# A nanobody against an SseB N-terminal domain protein

The target is an SseB N-terminal domain-containing protein from Microbacteriaceae, and the sequence used may cover just one domain. Its binding site brings together a helix, short strands and loops, mixing hydrophobic side chains with charged ones.

Target sequence: MARPAPAFPKTYANRPLRTALEAFAAHPDESTLEAMLDAMTRGGLVIDLTGTTDAGDPQARTILSTDGRQILPLFTSVTELRAAVPPAARKAVRATILPAPIALRLVEGGDIVAVQFDAGSIAQIVTRPFVDRALARLSPDGE

Starting nanobody sequence: EVQLVESGGGVVQPGGSLRLSCVASRISFRGYLMAWYRQTPGNQRDWLATIYGSNYVMYADSVKGRFTVSRDNAKNTVYLQMNSLRPEDTALYYCRDKISNYWGQGTLVTVSS

In silico complex, binder last:
């Protein structure tokens, strides 16, 4: 039995989310916030899985905030992931694209206090309470 | 708190098949990131596969095409179907909930003529 191919091609870009990120960055208010929260649970998100445990499983790469807590970088496209990685490190990058709700739920697996979208450009931080608010629109059995 | 119990291990001849089960307790099961590993004596645990949500699965190259992961959400169970088994697949097999970071106790698979 063959495994299905990922739902998202390598050229995938989450344009609705990118547009919502740009709108919120330009004019932060309740309307643009709600649009961003709606958009971030739809489509796909690119994840840097360059981290690897001793057992060899892929691990989402995180960055440390100034207080030592973790931030999960997520990207609207592989192009955005590459823009966030220094050229010397690009060779080692391992990326995957997951459905957005599944990617966001990675924050549940540790001491992760925020996600950061498109760190090489917009670099929009969305703190854990807002991620949780976006996810609360989804069934616990949904993905 | 999550409790995980693996079962379905046993002795099988090369070329045979086994299906392992990993049952999680309902009260604390999140279930979005479940993974299978195996371990031989004196070695680190080796990752085999991770299921993301219902049906997105990543496999280690060593088992791709021979092993298949599936789940039954109604039973809080993740399965590992192992086909075309080889002597080098002999190991203690573990499941893990990657969200809560709990491990099962393992189930032994022996592939021997």
């Amino acid at each position: 039995m063959a495994r299905p191919a990922p739902a998202f091609p390598k050229t995938y870009a989450n344009r609705p989310l990118r547009t919502a990120l740009e709108a919120f960055a330009a004019h932060p208010d309740e309307s643009t916030l709600e649009a961003m929260l709606d958009a971030m649970t739809r489509g796909g998100l690119v994840i840097d899985l360059t981290g690897t445990t001793d057992a060899g499983d892929p691990q989402a790469r995180t960055i440390l905030s100034t207080d030592g807590r973790q931030i999960l970088p997520l990207f609207t496209s592989v192009t955005e992931l590459r823009a966030a990685v220094p050229p010397a490190a690009r060779k080692a990058v391992r990326a995957t694209i997951l459905p957005a709700p599944i990617a966001l739920r990675l924050v549940e697996g540790g001491d992760i206090v925020a996600v950061q979208f498109d760190a090489g450009s917009i670099a929009q931080i969305v703190t854990r309470p807002f991620v949780d608010r976006a996810l609360a629109r989804l069934s616990p059995d949904g993905e | 708190e999550v409790q995980l119990v693996e079962s379905g291990g046993g002795v099988v001849q090369p070329g045979g098949s086994l299906r392992l089960s990993c049952v999680a307790s309902r009260i604390s099961f999140r279930g979005y990131l479940m993974a299978w590993y195996r371990q031989t004596p004196g070695n680190q645990r080796d990752w085999l596969a991770t299921i993301y949500g219902s049906n997105y699965v990543m496999y280690a190259d060593s088992v791709k095409g021979r092993f298949t992961v599936s789940r039954d959400n109604a039973k809080n169970t993740v399965y590992l179907q192992m086909n075309s088994l080889r002597p080098e697949d002999t190991a203690l097999y573990y499941c893990r909930d990657k969200i809560s970071n709990y491990w099962g106790q393992g189930t032994l698979v022996t592939v021997s003529s």

All structures and binding changes here come from computation, not from experiment. Residues are numbered sequentially along each chain, not by an antibody scheme, and belong to the nanobody unless identified as the target's.

At the start, the binding loops CDR1 and CDR2 lie against the target helix, with CDR2 also reaching the neighbouring L98 and P99. In CDR3, R96 and K98 form salt bridges with target D57, which framework residues Y37 and W47 also touch. Each design is compared with the working design, the best so far, and its edits are dropped unless said to be kept.

## CDR1 and the target helix

What follows from G31S and Y32V, when G31 has no steady contact and Y32 rests on target R105? The pair is predicted to improve binding greatly, and both edits enter the working design. S31 makes no steady contact either, but V32 touches target I102 as well as R105. The R30 backbone gains a hydrogen bond to target R105 and I99 reaches target G109, while Y37 and W47 lose contacts with target A55. Compact valine may let the loop settle against the helix, though neither edit is tested alone.

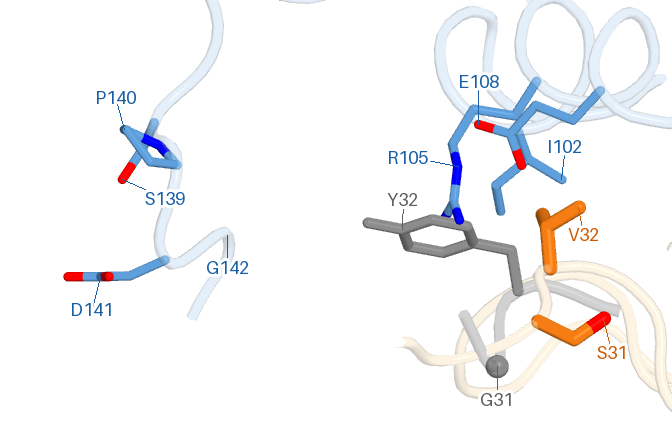
Y32V and G31S near target I102, R105 and E108, with old side chains gray, new ones orange and target residues blue. The close-ups each come from a single predicted structure, whose polar contacts are dashed; some don't hold up in repeat predictions, and the text doesn't count them.

## CDR2 and the surrounding loops

F29 has no steady partner, and G53 only grazes target I102. What do F29R and G53P do? They are predicted to impair binding severely, leaving no reliable pose. Proline may forbid a backbone shape that glycine allows.

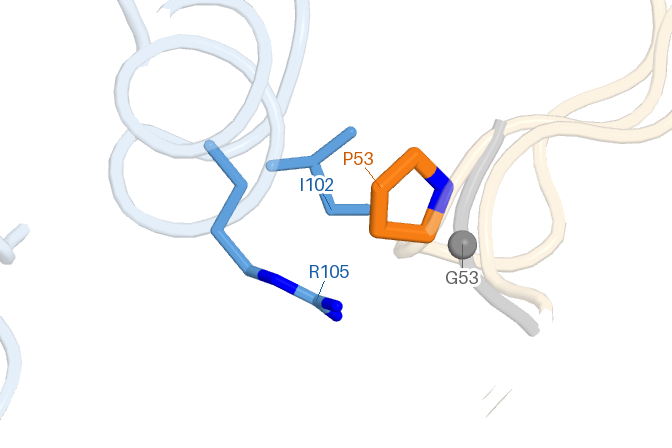
G53P near target I102 and R105, with the variant laid onto the earlier pose.

How does G53L, beside target I102, fare with R96K, at a salt bridge to target D57? Binding is predicted to diminish sharply, and the nanobody cannot be placed with confidence. Leucine may crowd the helix, or lysine may keep arginine's charge without its hydrogen-bonding geometry.

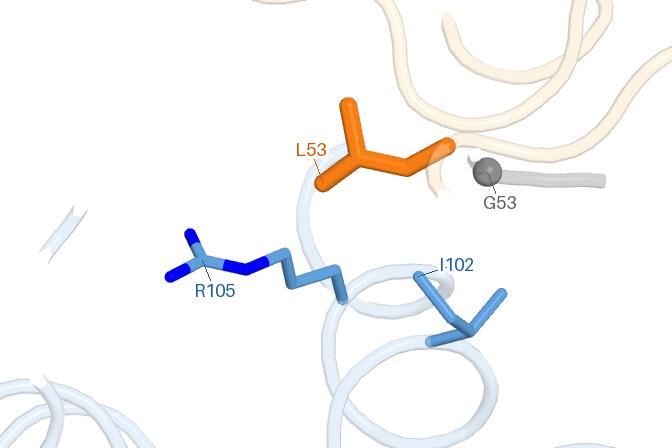
G53L beside target I102 and R105.

T50 brushes target D57 and P58, as G53 does target I102. What if T50R and G53D put charges there? This is predicted to impair binding. R50 forms a salt bridge with target D57 and a hydrogen bond to the target P58 backbone, while D53 meets target I102 and pairs with target R105. However, the pose shifts, R96 loses its salt bridge, and M58 and K98 lose their contacts with target P58. The new interactions seem to come at the expense of existing ones.

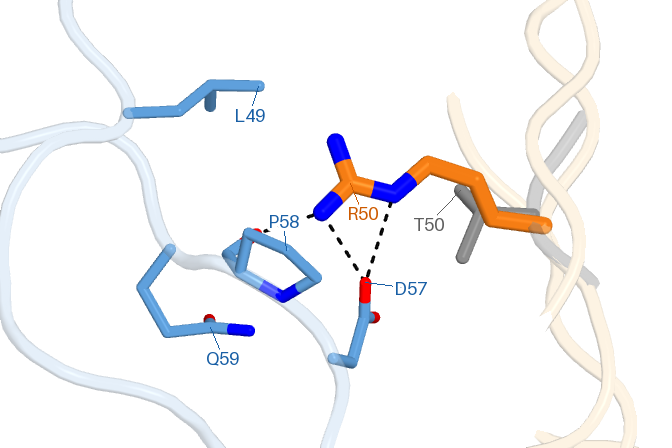
T50R among target L49, D57, P58 and Q59.

What about F29L, at a position without steady contacts, with Y52T, where the ring lies on target L98? The edits are predicted to diminish binding greatly. L29 finds no partner, and T52 touches target T96 in a shifted pose. L33 and I99 gain contacts, but R30 and V32 lose their hold on the helix. Threonine may be too small to replace the ring.

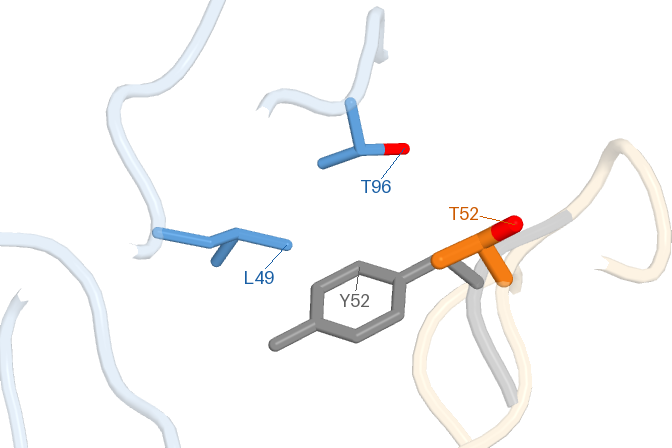
Y52T near target L49 and T96, with the old binder laid onto the new pose.

## CDR3 and the edges of the site

N55 lies along target R3, P4 and A5, hydrogen-bonding to the R3 backbone. K98 pairs with target D57 and bonds to the target P58 backbone. What happens with N55G and K98L? The change is predicted to impair binding heavily, and no dependable pose emerges. Neither new residue offers a polar side chain, and leucine cannot balance the aspartate's charge.

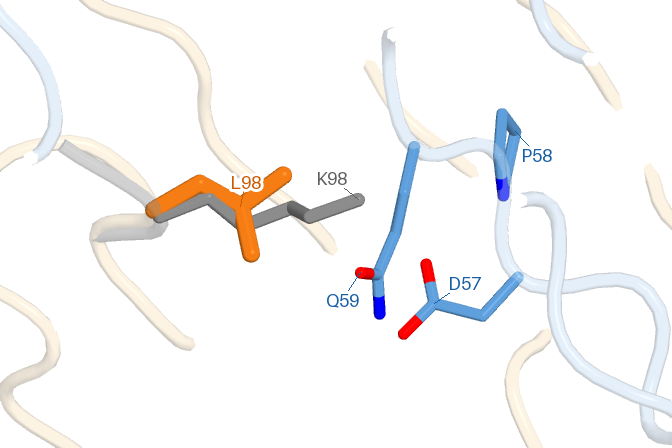
K98L near target D57, P58 and Q59, with the variant laid onto the earlier pose.

Suppose N55G, at the same target loop, comes instead with I99T, where isoleucine rests on target E108 and G109? Again binding is predicted to diminish steeply, with the pose unresolved. The shared N55G is a plausible cause, although threonine also offers less hydrophobic surface.

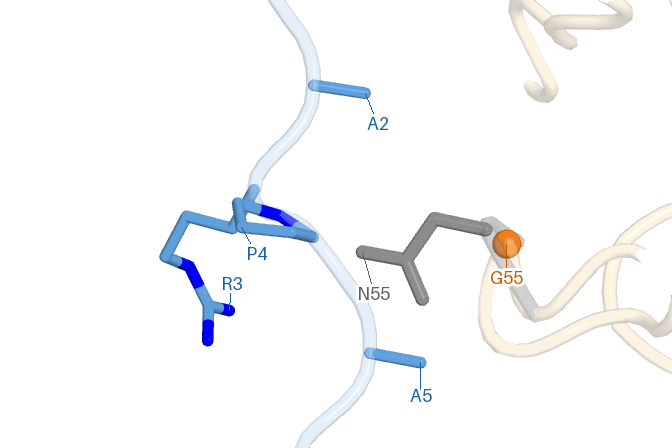
N55G near target R3, P4 and A5, with the variant laid onto the earlier pose.

V32 sits against target I102 and R105, and T50 skims target D57 and P58. What comes of V32L and T50A? Together they are predicted to impair binding greatly, and the complex has no trustworthy arrangement. Leucine may fit the helix less well than the shorter valine, but the trimmed T50 could also matter.

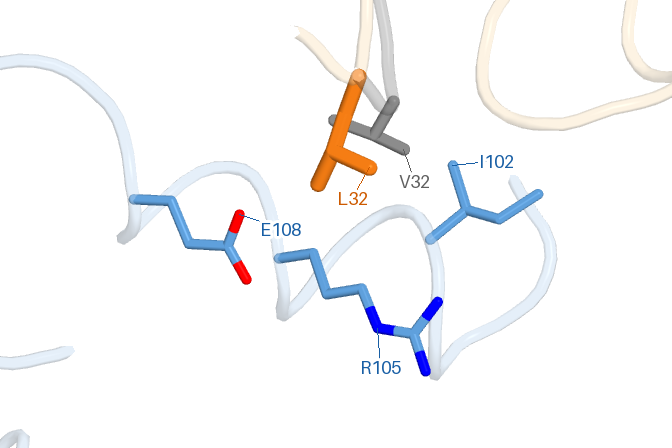
V32L beside target I102, R105 and E108.

Y56 touches target A5 and L98 and hydrogen-bonds to target T96, while K98 holds target D57 and P58. What is the effect of Y56E and K98R? They are predicted to diminish binding drastically, leaving the placement uncertain. Glutamate probably suits the nonpolar patch poorly, and arginine's bulkier tip may not fit where lysine's does.

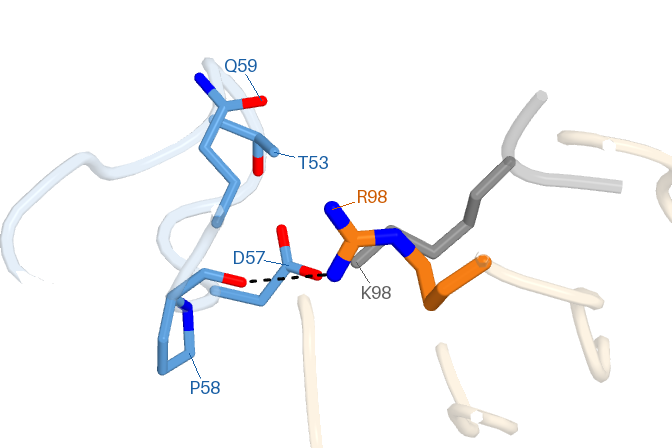
K98R near target T53, D57, P58 and Q59.

## The hydrophobic surface and the helix

What if G53Y adds a ring next to target I102, while Y56P removes one from target A5, T96 and L98? This is predicted to impair binding severely, with no credible pose. Added bulk at 53 and a constrained backbone at 56 could each distort CDR2.

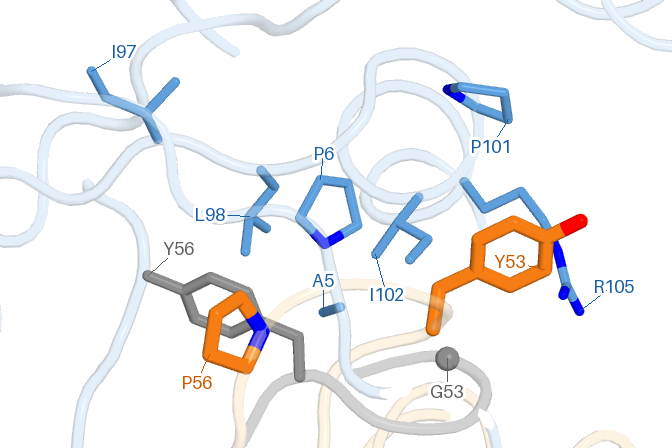
G53Y and Y56P near target A5, L98, I102 and R105, with the variant laid onto the earlier pose.

R30 bonds through its backbone to target R105, and I99 lies on target E108 and G109. How do R30S and I99Y fare? Binding is predicted to diminish greatly, and no pose is convincing. Serine could keep a backbone bond, so the bulky tyrosine is a suspect, though the lost positive charge may count too.

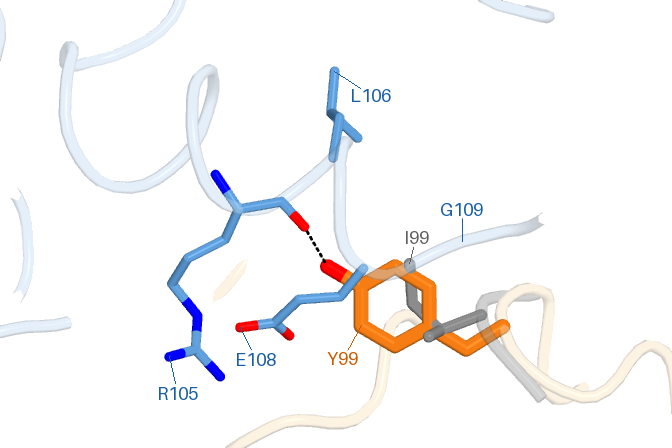
I99Y near target R105, L106, E108 and G109.

Take F29Y, where there is no steady contact, with Y52L, on target L98: what results? The combination is predicted to impair binding sharply and yields no firm placement. Leucine is hydrophobic, but may not substitute for a broad, flat ring.

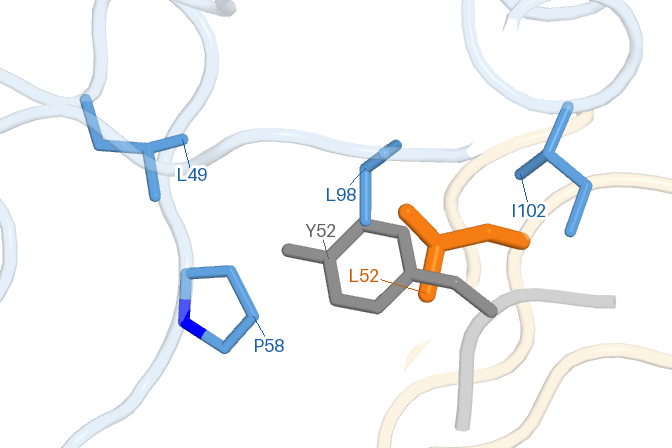
Y52L among target L49, P58, L98 and I102.

V32 covers target I102 and R105, and Y56 spans target A5, T96 and L98. What does shrinking both with V32A and Y56V do? It is predicted to diminish binding substantially. A32 has no steady contact, and V56 retains only target L98. Y37 and W47 regain target A55, but R30 loses its hydrogen bond and I99 leaves target G109. The smaller side chains probably cover too little surface.

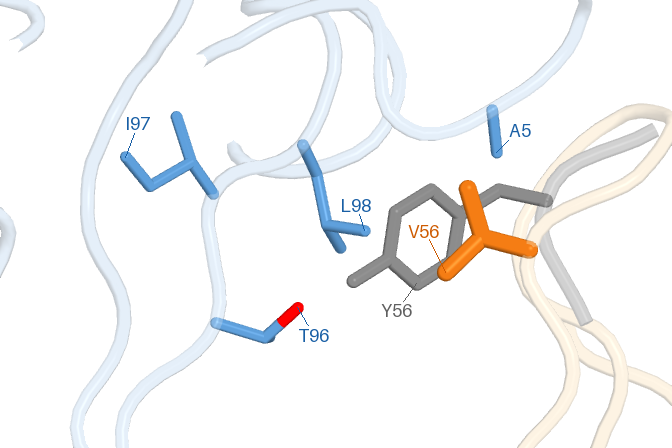
Y56V near target A5, T96, I97 and L98.

How does Y52K, replacing the ring on target L98, combine with G53L beside target I102? These edits are predicted to impair binding greatly, without a reliable pose. Lysine brings charge to a hydrophobic spot, and leucine may again lack room.

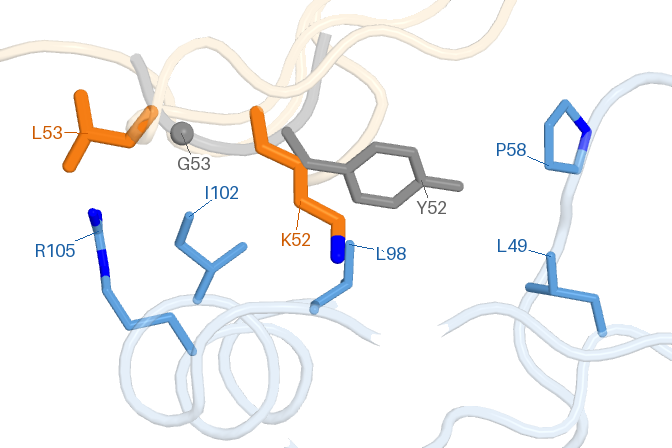
Y52K and G53L near target L98, I102 and R105, with the variant laid onto the earlier pose.

F29 lacks a steady partner, and L33 only just reaches target L106. What follows from F29Y and L33A? The pair is predicted to boost binding, and both edits join the working design. Neither new residue makes a steady contact, but Y52 now reaches target L106, Y37 touches target A55, and W47 regains its backbone hydrogen bond to that alanine. Alanine may free room for Y52, though the edits are not separated. The A55 contacts alone cannot explain the gain, since they also return in poorer designs.

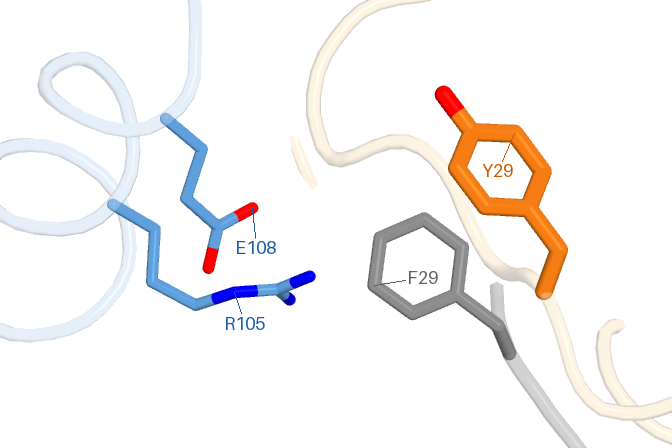
F29Y near target R105 and E108.

Y52 now lies on target L98 and L106, and N55 on target A5. What if Y52N and N55Y swap their side chains? The swap is predicted to diminish binding greatly, and the pose becomes uncertain. Polar asparagine is likely a poor cover for two leucines, and a ring at 55 evidently does not compensate.

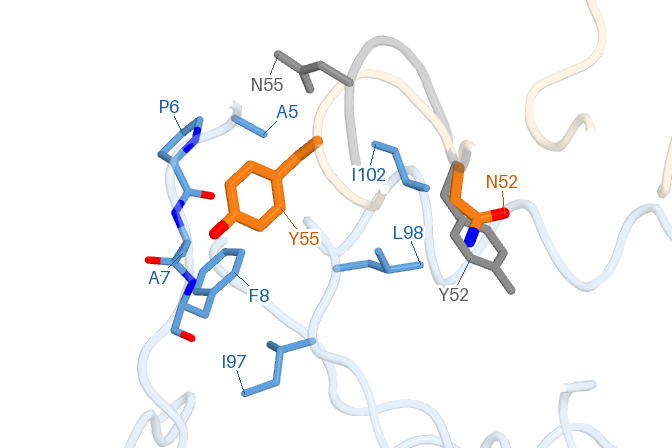
Y52N and N55Y near target A5, P6, L98 and I102, with the variant laid onto the earlier pose.

## What the target wants from a binder

The best design carries F29Y, G31S, Y32V and L33A. It is predicted to improve binding greatly over the start, with moderate confidence in the modelled interface.

Final nanobody sequence: EVQLVESGGGVVQPGGSLRLSCVASRISYRSVAMAWYRQTPGNQRDWLATIYGSNYVMYADSVKGRFTVSRDNAKNTVYLQMNSLRPEDTALYYCRDKISNYWGQGTLVTVSS

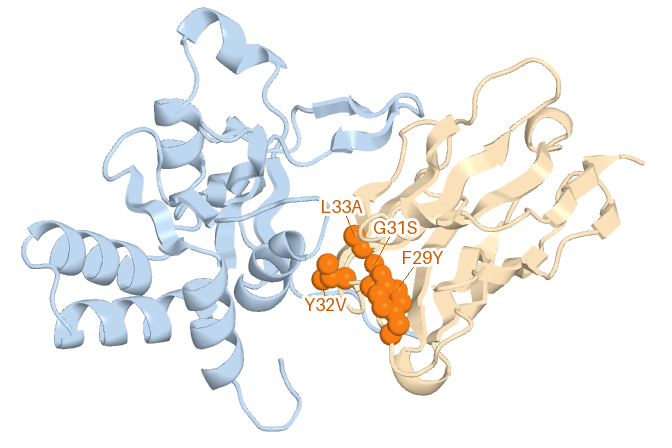
The final complex, with the target pale blue, the binder pale orange and side chains that differ from the start as orange spheres.

Because edits come in pairs, preferences at single positions are inferences. The predictions favor positive R96 and K98 around target D57, supported by Y37 and W47, with M58 on target L49 and P58. They favor aromatic Y52 and Y56 over the hydrophobic surface around target L98, and N55 beside target A5. Along the helix, they favor compact valine at 32 against target I102 and R105, the R30 backbone bond, and isoleucine at 99 by target E108 and G109. A small residue at 33 appears welcome alongside Y29.

The predictions argue against replacing G53, removing either CDR2 tyrosine, or altering the residues that already pair with target D57. They also disfavor adding salt bridges at the cost of the existing pose.